# Interface substitutions in an antibody Fv against an acyl carrier protein

The target is the acyl carrier protein of Pelagicoccus: MTSEDILVRIHKILTIDLDLAEGEEIAPDTNLIAEGFLDSINAMRLVSKIESEFDTKIPPRDLVPANFLSEQAMADYLARTLTPS

The starting Fv, with heavy (H:) and light (L:) chains each numbered sequentially, is: VH: DVQLQESGPSLVKPSQTLSLTCSVTGDSITSGSWSWIRKFPGNRLEYMGYVSKRGRISYNPSLKSRISITRDTSKNQYYLDLNSVTTEDTATYYCANKGGAYWGQGTLVTVSA VL: DIVLTQSPATLSVTPGNSVSLSCRASQSILIDLHWYQQKSHESPRLLIKYAEERESGIPSRFRGRGRGTRFRLSINSVETEDFGMYFCQQRFQAPATFGGGTKLEIK

Predicted complex (target, then binder):
């Protein structure tokens, strides 16, 4: 799975599954919290959707703003944790 | 059932300000994000700008020195002001929600001396 | 600004046949490509959002595909009511932009 594939799947979760954009532009580096797209309630829904989409469990220690602030941050996190080394 | 309707003058003289109103019914203006879009002769569409449900404003940079979008939540309306118009601003003007699901009928504004 | 290039400019088709319209973006817009139909004297009508998601009430003969820079709108078994202009729009990066349109006309 390429890095772009991960990013596209995250983008679909945000814009289609959860409809968080409501027609507004969301770029990979958009700060989802500062721009008001993501709050504590829909962040939990987002985490659940990501776990289902990627067949993974995100440890509570990784549920931090640095990993979820933007689509790119989430894609980078998933690329690190889903890729065997 | 959300409906949008444009109102304003159909003829504006060059150098004047084009002012349009979009009236929204069937939903509160604070529950959505709202756009102005225009269609030039020759079928070219231009996205002019929008106001978000939280009140944030975004303008097309090509218009930024001339455009103003505002809203009045008590009247459930939002507005377009386009300053210093020329004949090149002759177009059909549409209001629409940001996601593009609801559009007004459009109003032709002709800029002519 | 992100430029969207639609092709062909005009597409002539006999009702009952199928067609495919192209939209190409100047840079990746992921899936933020939306399709509109506009008939004479009408406002634009949203057909497809986010490349592939049909808007409520749109017939299943309209199908969108693509991601990145290359997108297509397919119309299976074109009906007489389908003739008109078709525009693609990106909402990946502000300002939102439209393609130049494809005119679908009767052959």
């Amino acid at each position: 799975m390429t890095s772009e594939d991960i990013l596209v799947r995250i983008h679909k979760i945000l814009t289609i599954d959860l409809d968080l954009a409501e027609g507004e532009e969301i770029a990979p580096d958009t700060n989802l919290i500062a721009e008001g797209f993501l709050d504590s309630i829909n962040a939990m829904r987002l985490v659940s959707k990501i776990e289902s989409e990627f067949d993974t469990k995100i440890p509570p220690r990784d549920l931090v703003p640095a990993n979820f602030l933007s689509e790119q941050a989430m894609a980078d996190y998933l690329a690190r944790t889903l890729t065997p080394s | 059932d959300v409906q949008l309707q444009e109102s304003g003058p159909s003829l504006v003289k060059p150098s004047q300000t084009l002012s349009l109103t979009c009236s929204v019914t069937g939903d509160s203006i604070t529950s959505g994000s709202w756009s102005w879009i225009r269609k030039f002769p020759g079928n070219r569409l231009e996205y002019m700008g929008y106001v978000s449900k939280r009140g944030r404003i975004s303008y097309n940079p090509s218009l930024k020195s001339r455009i103003s979008i505002t809203r009045d939540t008590s009247k459930n309306q939002y507005y377009l002001d386009l300053n210093s118009v020329t004949t090149e601003d002759t177009a059909t003007y549409y209001c629409a929600n940001k996601g593009g699901a609801y559009w007004g009928q459009g109003t032709l504004v002709t800029v002519s001396a | 600004d992100i430029v969207l290039t639609q092709s062909p400019a005009t597409l002539s088709v006999t009702p009952g046949n199928s067609v495919s319209l192209s939209c190409r973006a100047s840079q990746s817009i992921l899936i933020d490509l939306h399709w509109y139909q506009q008939k004479s004297h009408e406002s634009p009508r949203l057909l497809i959002k986010y490349a592939e998601e049909r808007e409520s009430g749109i017939p299943s003969r309209f199908r969108g595909r693509g991601r990145g820079t290359r997108f297509r709108l397919s119309i299976n078994s074109v009906e007489t009511e389908d003739f008109g202009m078709y525009f693609c729009q990106q909402r990946f990066q502000a300002p939102a932009t439209f393609g130049g349109g494809t005119k679908l006309e009767i052959k």

Every structure and binding outcome discussed here is a computational prediction, not a measurement.

## The acidic loop and the neighbouring helix

Checked in silico, H:K98R in CDR-H3 looks like a downgrade from the starting design, which remains the template (the best design so far). Arginine keeps the lysine's hydrogen bond to the target's Gly23 backbone and its salt bridge to Glu25, but no longer rests against Gly23 and Glu24. H:Tyr50 also loses target Glu24, suggesting that the broader guanidinium fits less well despite its matching charge.

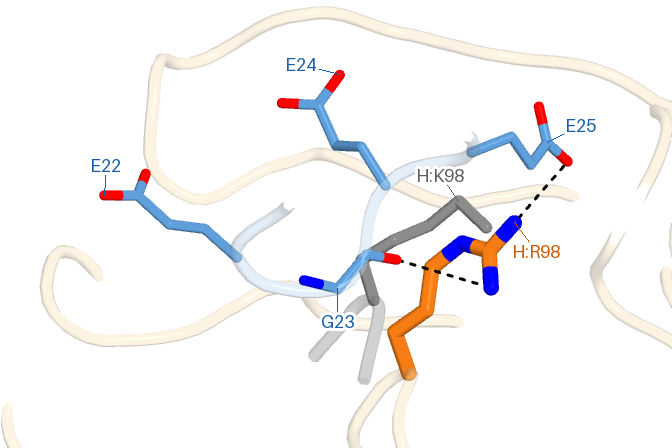
H:K98R beside target Glu22 to Glu25, with the old side chain gray, the new one orange and target residues blue. Here and below, any dashes link polar atoms that lie close in one sampled model; a bond that most other predictions lack is treated as absent in the text.

With L:L30I in CDR-L1, the binder is predicted to bind far worse. Leucine lies across Leu7, Val8 and His11 of the target helix, whereas isoleucine reaches only Val8. Branching nearer the backbone probably spoils the fit.

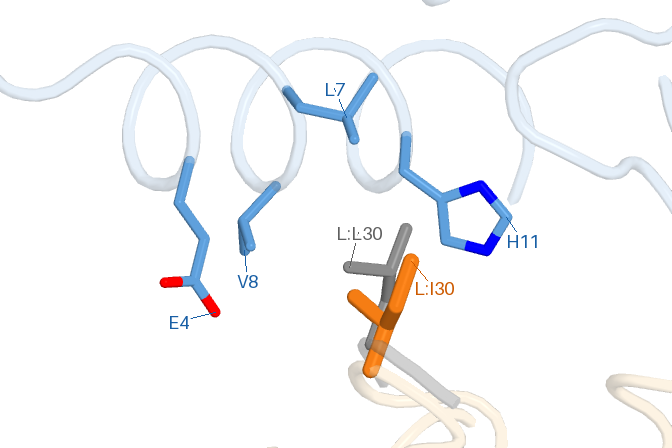
L:L30I beside target Glu4, Leu7, Val8 and His11.

H:R56H, in CDR-H2, can be regarded as a large predicted downgrade. The template's arginine forms salt bridges with target Glu24 and Glu35, which a shorter, mostly neutral histidine would struggle to replace. The variant cannot be placed reliably, so its contacts are unknown.

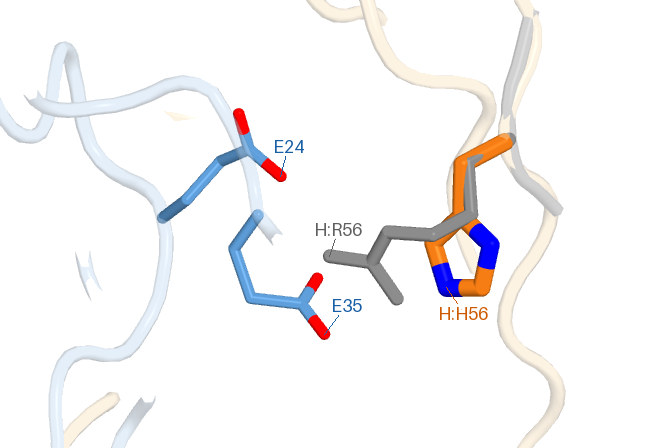
H:R56H, overlaid on the template's pose, beside target Glu24 and Glu35.

In the model, L:Y50S in CDR-L2 looks like a severe downgrade. Tyrosine covers target Thr15 and Ile16, while the small serine retains only Ile16. Hydrogen bonds from L:Asp32 to target His11 and from H:Tyr50 to target Glu24 also disappear.

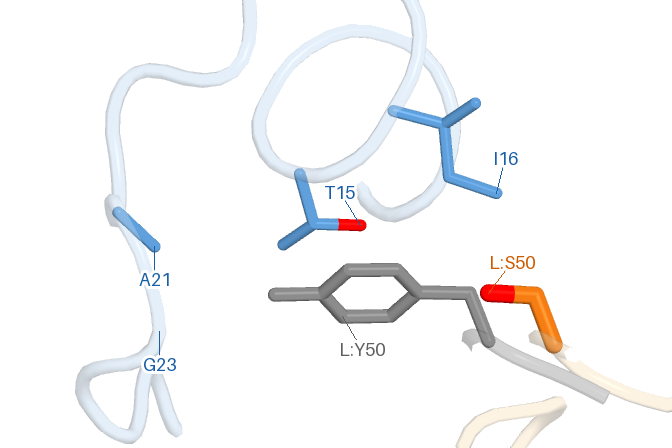
L:Y50S beside target Thr15, Ile16, Ala21 and Gly23.

## CDR-H2 and target Glu24

With H:Y50L in place, the expected binding is much weaker. This tyrosine lies against target Glu24 and hydrogen-bonds to it. Leucine's side chain cannot supply that bond, a plausible cause, although the modelled pose is too uncertain to interpret.

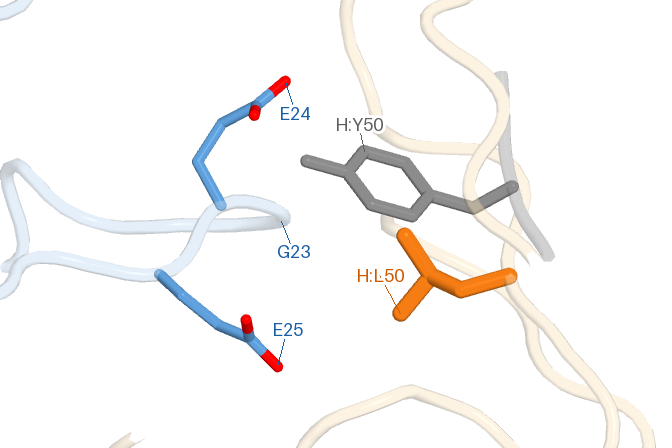
H:Y50L beside target Gly23, Glu24 and Glu25.

H:Y50E amounts to a large downgrade in computed binding. Glutamate makes no lasting contact with the target, and although H:Ser33 gains a hydrogen bond to target Glu24, H:Arg54 and H:Arg56 lose their salt bridges to it. An added negative charge probably sits poorly beside this acidic loop.

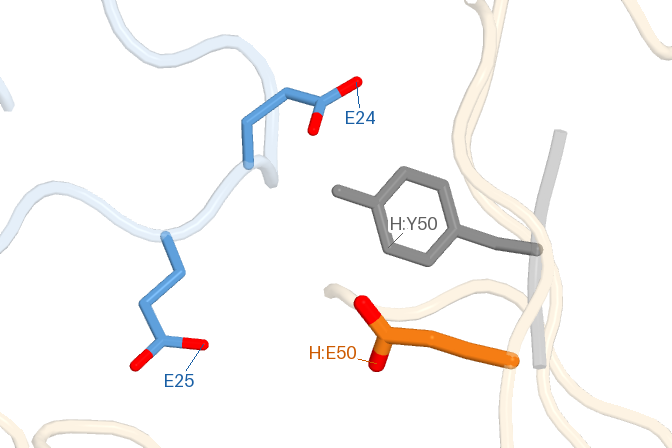
H:Y50E beside target Glu24 and Glu25.

Assessed computationally, H:R54Y looks far worse than the template. Arginine pairs with target Glu24, hydrogen-bonds to the Glu35 backbone and rests on Gly36; the uncharged tyrosine merely grazes Glu35 and Gly36. New hydrogen bonds elsewhere apparently fail to compensate, and H:Lys98 loses its salt bridge to target Glu25.

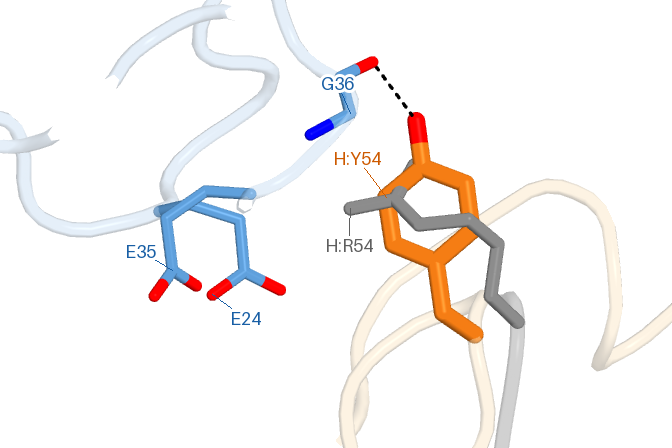
H:R54Y beside target Glu24, Glu35 and Gly36.

## CDR-L3 and the surrounding loops

With L:F92L in CDR-L3, the binder is predicted to bind better, and this variant becomes the template. Phenylalanine touches only target Pro28, whereas leucine contacts His11, Ala27 and Pro28 and forms a backbone-to-backbone hydrogen bond with Ala27. The smaller side chain may let the loops settle closer. Nearby, L:Ser28 gains a hydrogen bond to target Glu4, and L:Ile31 trades target His11 for Val8.

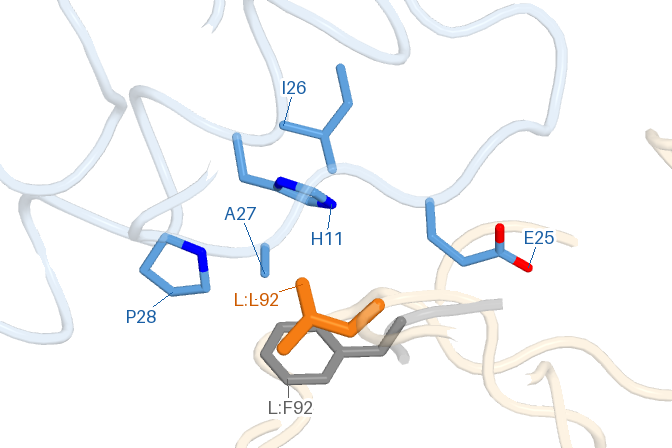
L:F92L beside target His11 and Glu25 to Pro28.

H:R56N can be read as a major predicted downgrade. Asparagine touches and hydrogen-bonds to target Glu24, but the salt bridges to Glu24 and Glu35 are gone. Together with the histidine variant, this suggests a need for arginine's reach and charge.

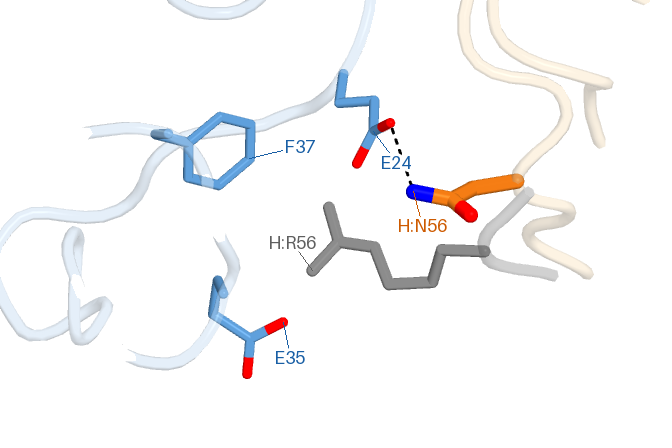
H:R56N beside target Glu24, Glu35 and Phe37.

Checked in silico, L:L92P looks like a steep downgrade. Proline touches only target Glu25, giving up leucine's contacts and the backbone bond to Ala27. Its rigid ring and missing amide hydrogen probably disfavour that pairing.

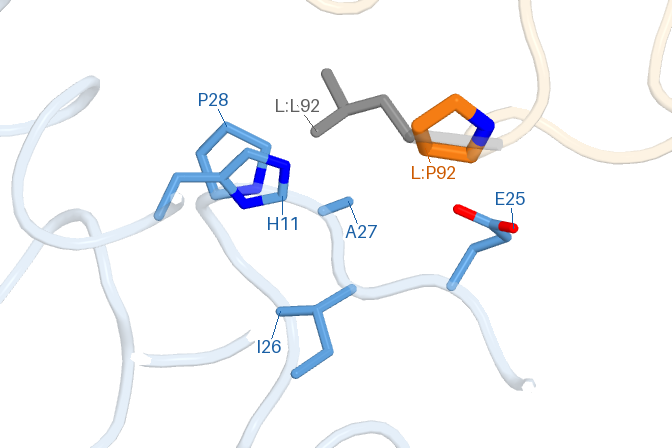
L:L92P beside target His11 and Glu25 to Pro28.

With L:Y50F in place, modelled binding is far poorer. Like serine, phenylalanine keeps target Ile16 but loses Thr15, and the heavy chain's contacts with the acidic loop rearrange. The ring alone thus seems insufficient, although no hydrogen bond from the tyrosine's hydroxyl is seen that would explain why.

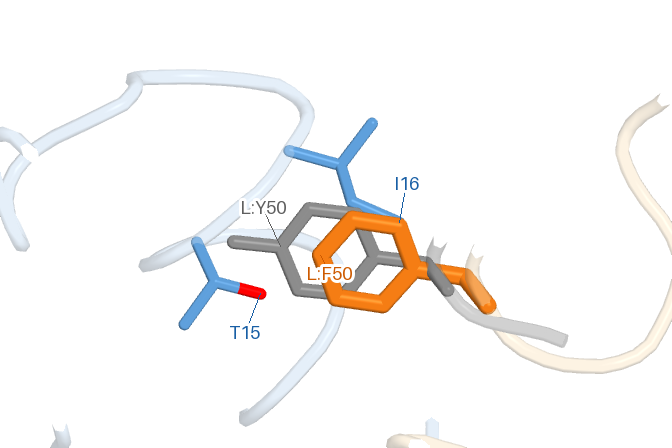
L:Y50F beside target Thr15 and Ile16.

H:G32R, in CDR-H1, can be regarded as a predicted upgrade, and it joins L:F92L in the template. Neither glycine nor arginine holds a steady contact with the target. The adjacent H:Ser33 gains a hydrogen bond to target Glu24, while L:Glu53 leaves target Ile16. A shifted loop or long-range attraction to the acidic target may contribute, but the contacts do not settle the cause.

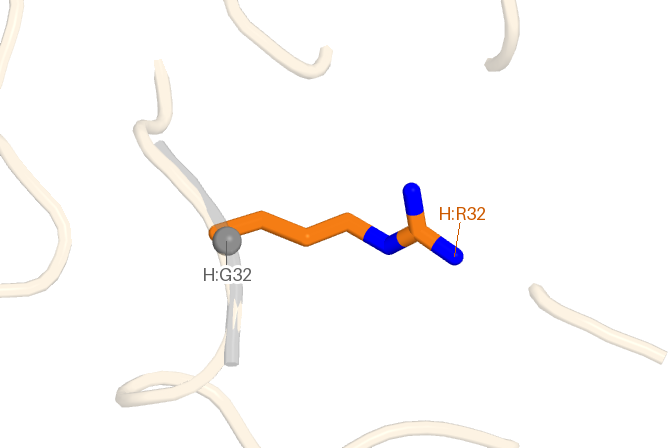
H:G32R, with no target residue near enough to be drawn.

## CDR-L3 along the target loop

In the model, L:A96K looks like a large downgrade. Alanine only brushes target Glu25, whereas lysine forms a salt bridge with it and hydrogen-bonds to the Gly23 backbone. However, H:Lys98 loses its own bond to that backbone, and H:Ser33 and H:Tyr50 redirect theirs away from target Glu24. The new lysine seems to compete with an established network.

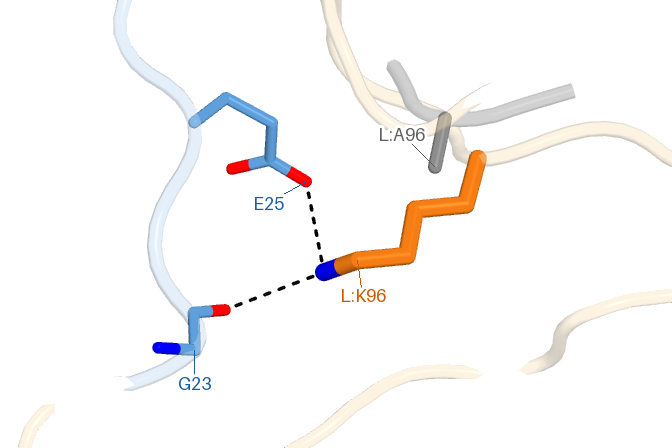
L:A96K beside target Gly23 and Glu25.

With L:A94L in place, the binder is expected to bind much less well. Leucine touches target Glu25 as alanine does, but L:Leu92 loses its backbone bond to target Ala27, and L:Glu52 its salt bridge to target Lys12. The extra bulk may displace the light chain.

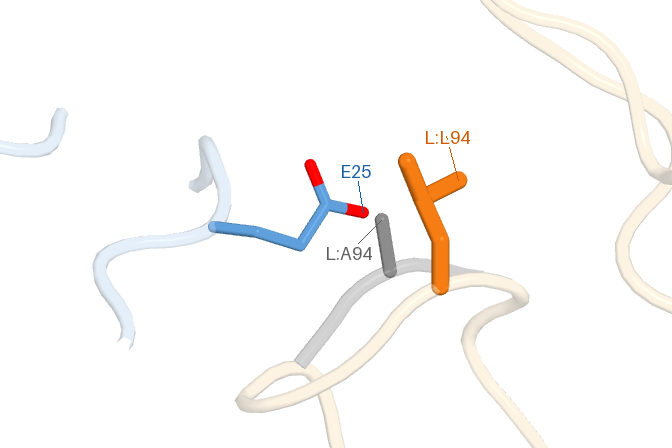
L:A94L beside target Glu25.

L:L92Q amounts to a downgrade in computed binding. Glutamine only skims target Glu25 to Pro28, without leucine's packing against Ala27 and Pro28 or its backbone bond. A polar side chain probably suits this nonpolar patch less well.

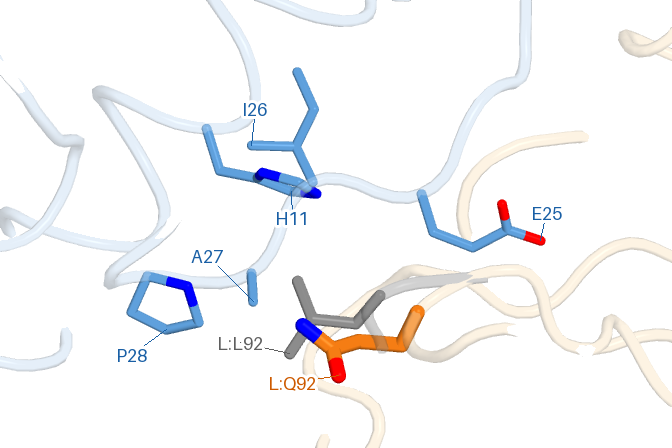
L:L92Q beside target His11 and Glu25 to Pro28.

## The interface as a whole

The best design, H:G32R + L:F92L, has a confidently modelled interface and is predicted to bind far better than the starting Fv. Its sequence is: VH: DVQLQESGPSLVKPSQTLSLTCSVTGDSITSRSWSWIRKFPGNRLEYMGYVSKRGRISYNPSLKSRISITRDTSKNQYYLDLNSVTTEDTATYYCANKGGAYWGQGTLVTVSA VL: DIVLTQSPATLSVTPGNSVSLSCRASQSILIDLHWYQQKSHESPRLLIKYAEERESGIPSRFRGRGRGTRFRLSINSVETEDFGMYFCQQRLQAPATFGGGTKLEIK

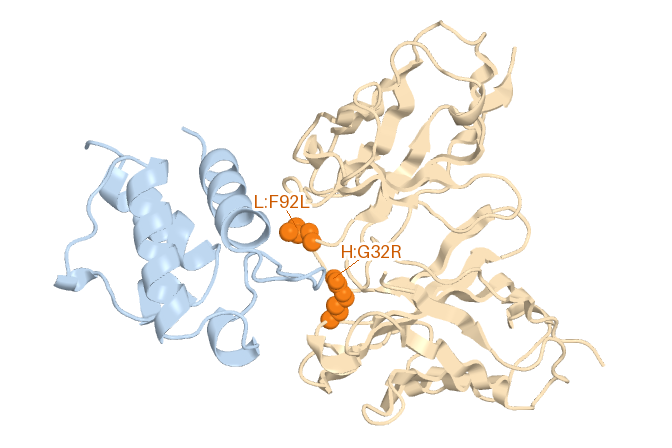
The final complex, with the target pale blue, the binder pale orange and the side chains of H:Arg32 and L:Leu92 as orange spheres.

Opposite the target's acidic residues, the predictions favour well-placed positive charges and hydrogen-bond donors: H:Lys98 at Gly23 and Glu25, H:Tyr50 at Glu24 and H:Arg56 at Glu35. They also prefer H:Arg32 to glycine and H:Arg54 to tyrosine, although neither arginine makes a steady contact in the final model.

On the light chain, they favour nonpolar surfaces of a particular shape: L:Leu30 against target Leu7, Val8 and His11, L:Leu92 against target Ala27 and Pro28, and L:Tyr50, hydroxyl included, over target Thr15 and Ile16. They disfavour a negative charge at H:50, shorter neutral side chains at H:56, proline or glutamine at L:92, and the larger residues tried at L:94 and L:96, even when these add contacts of their own.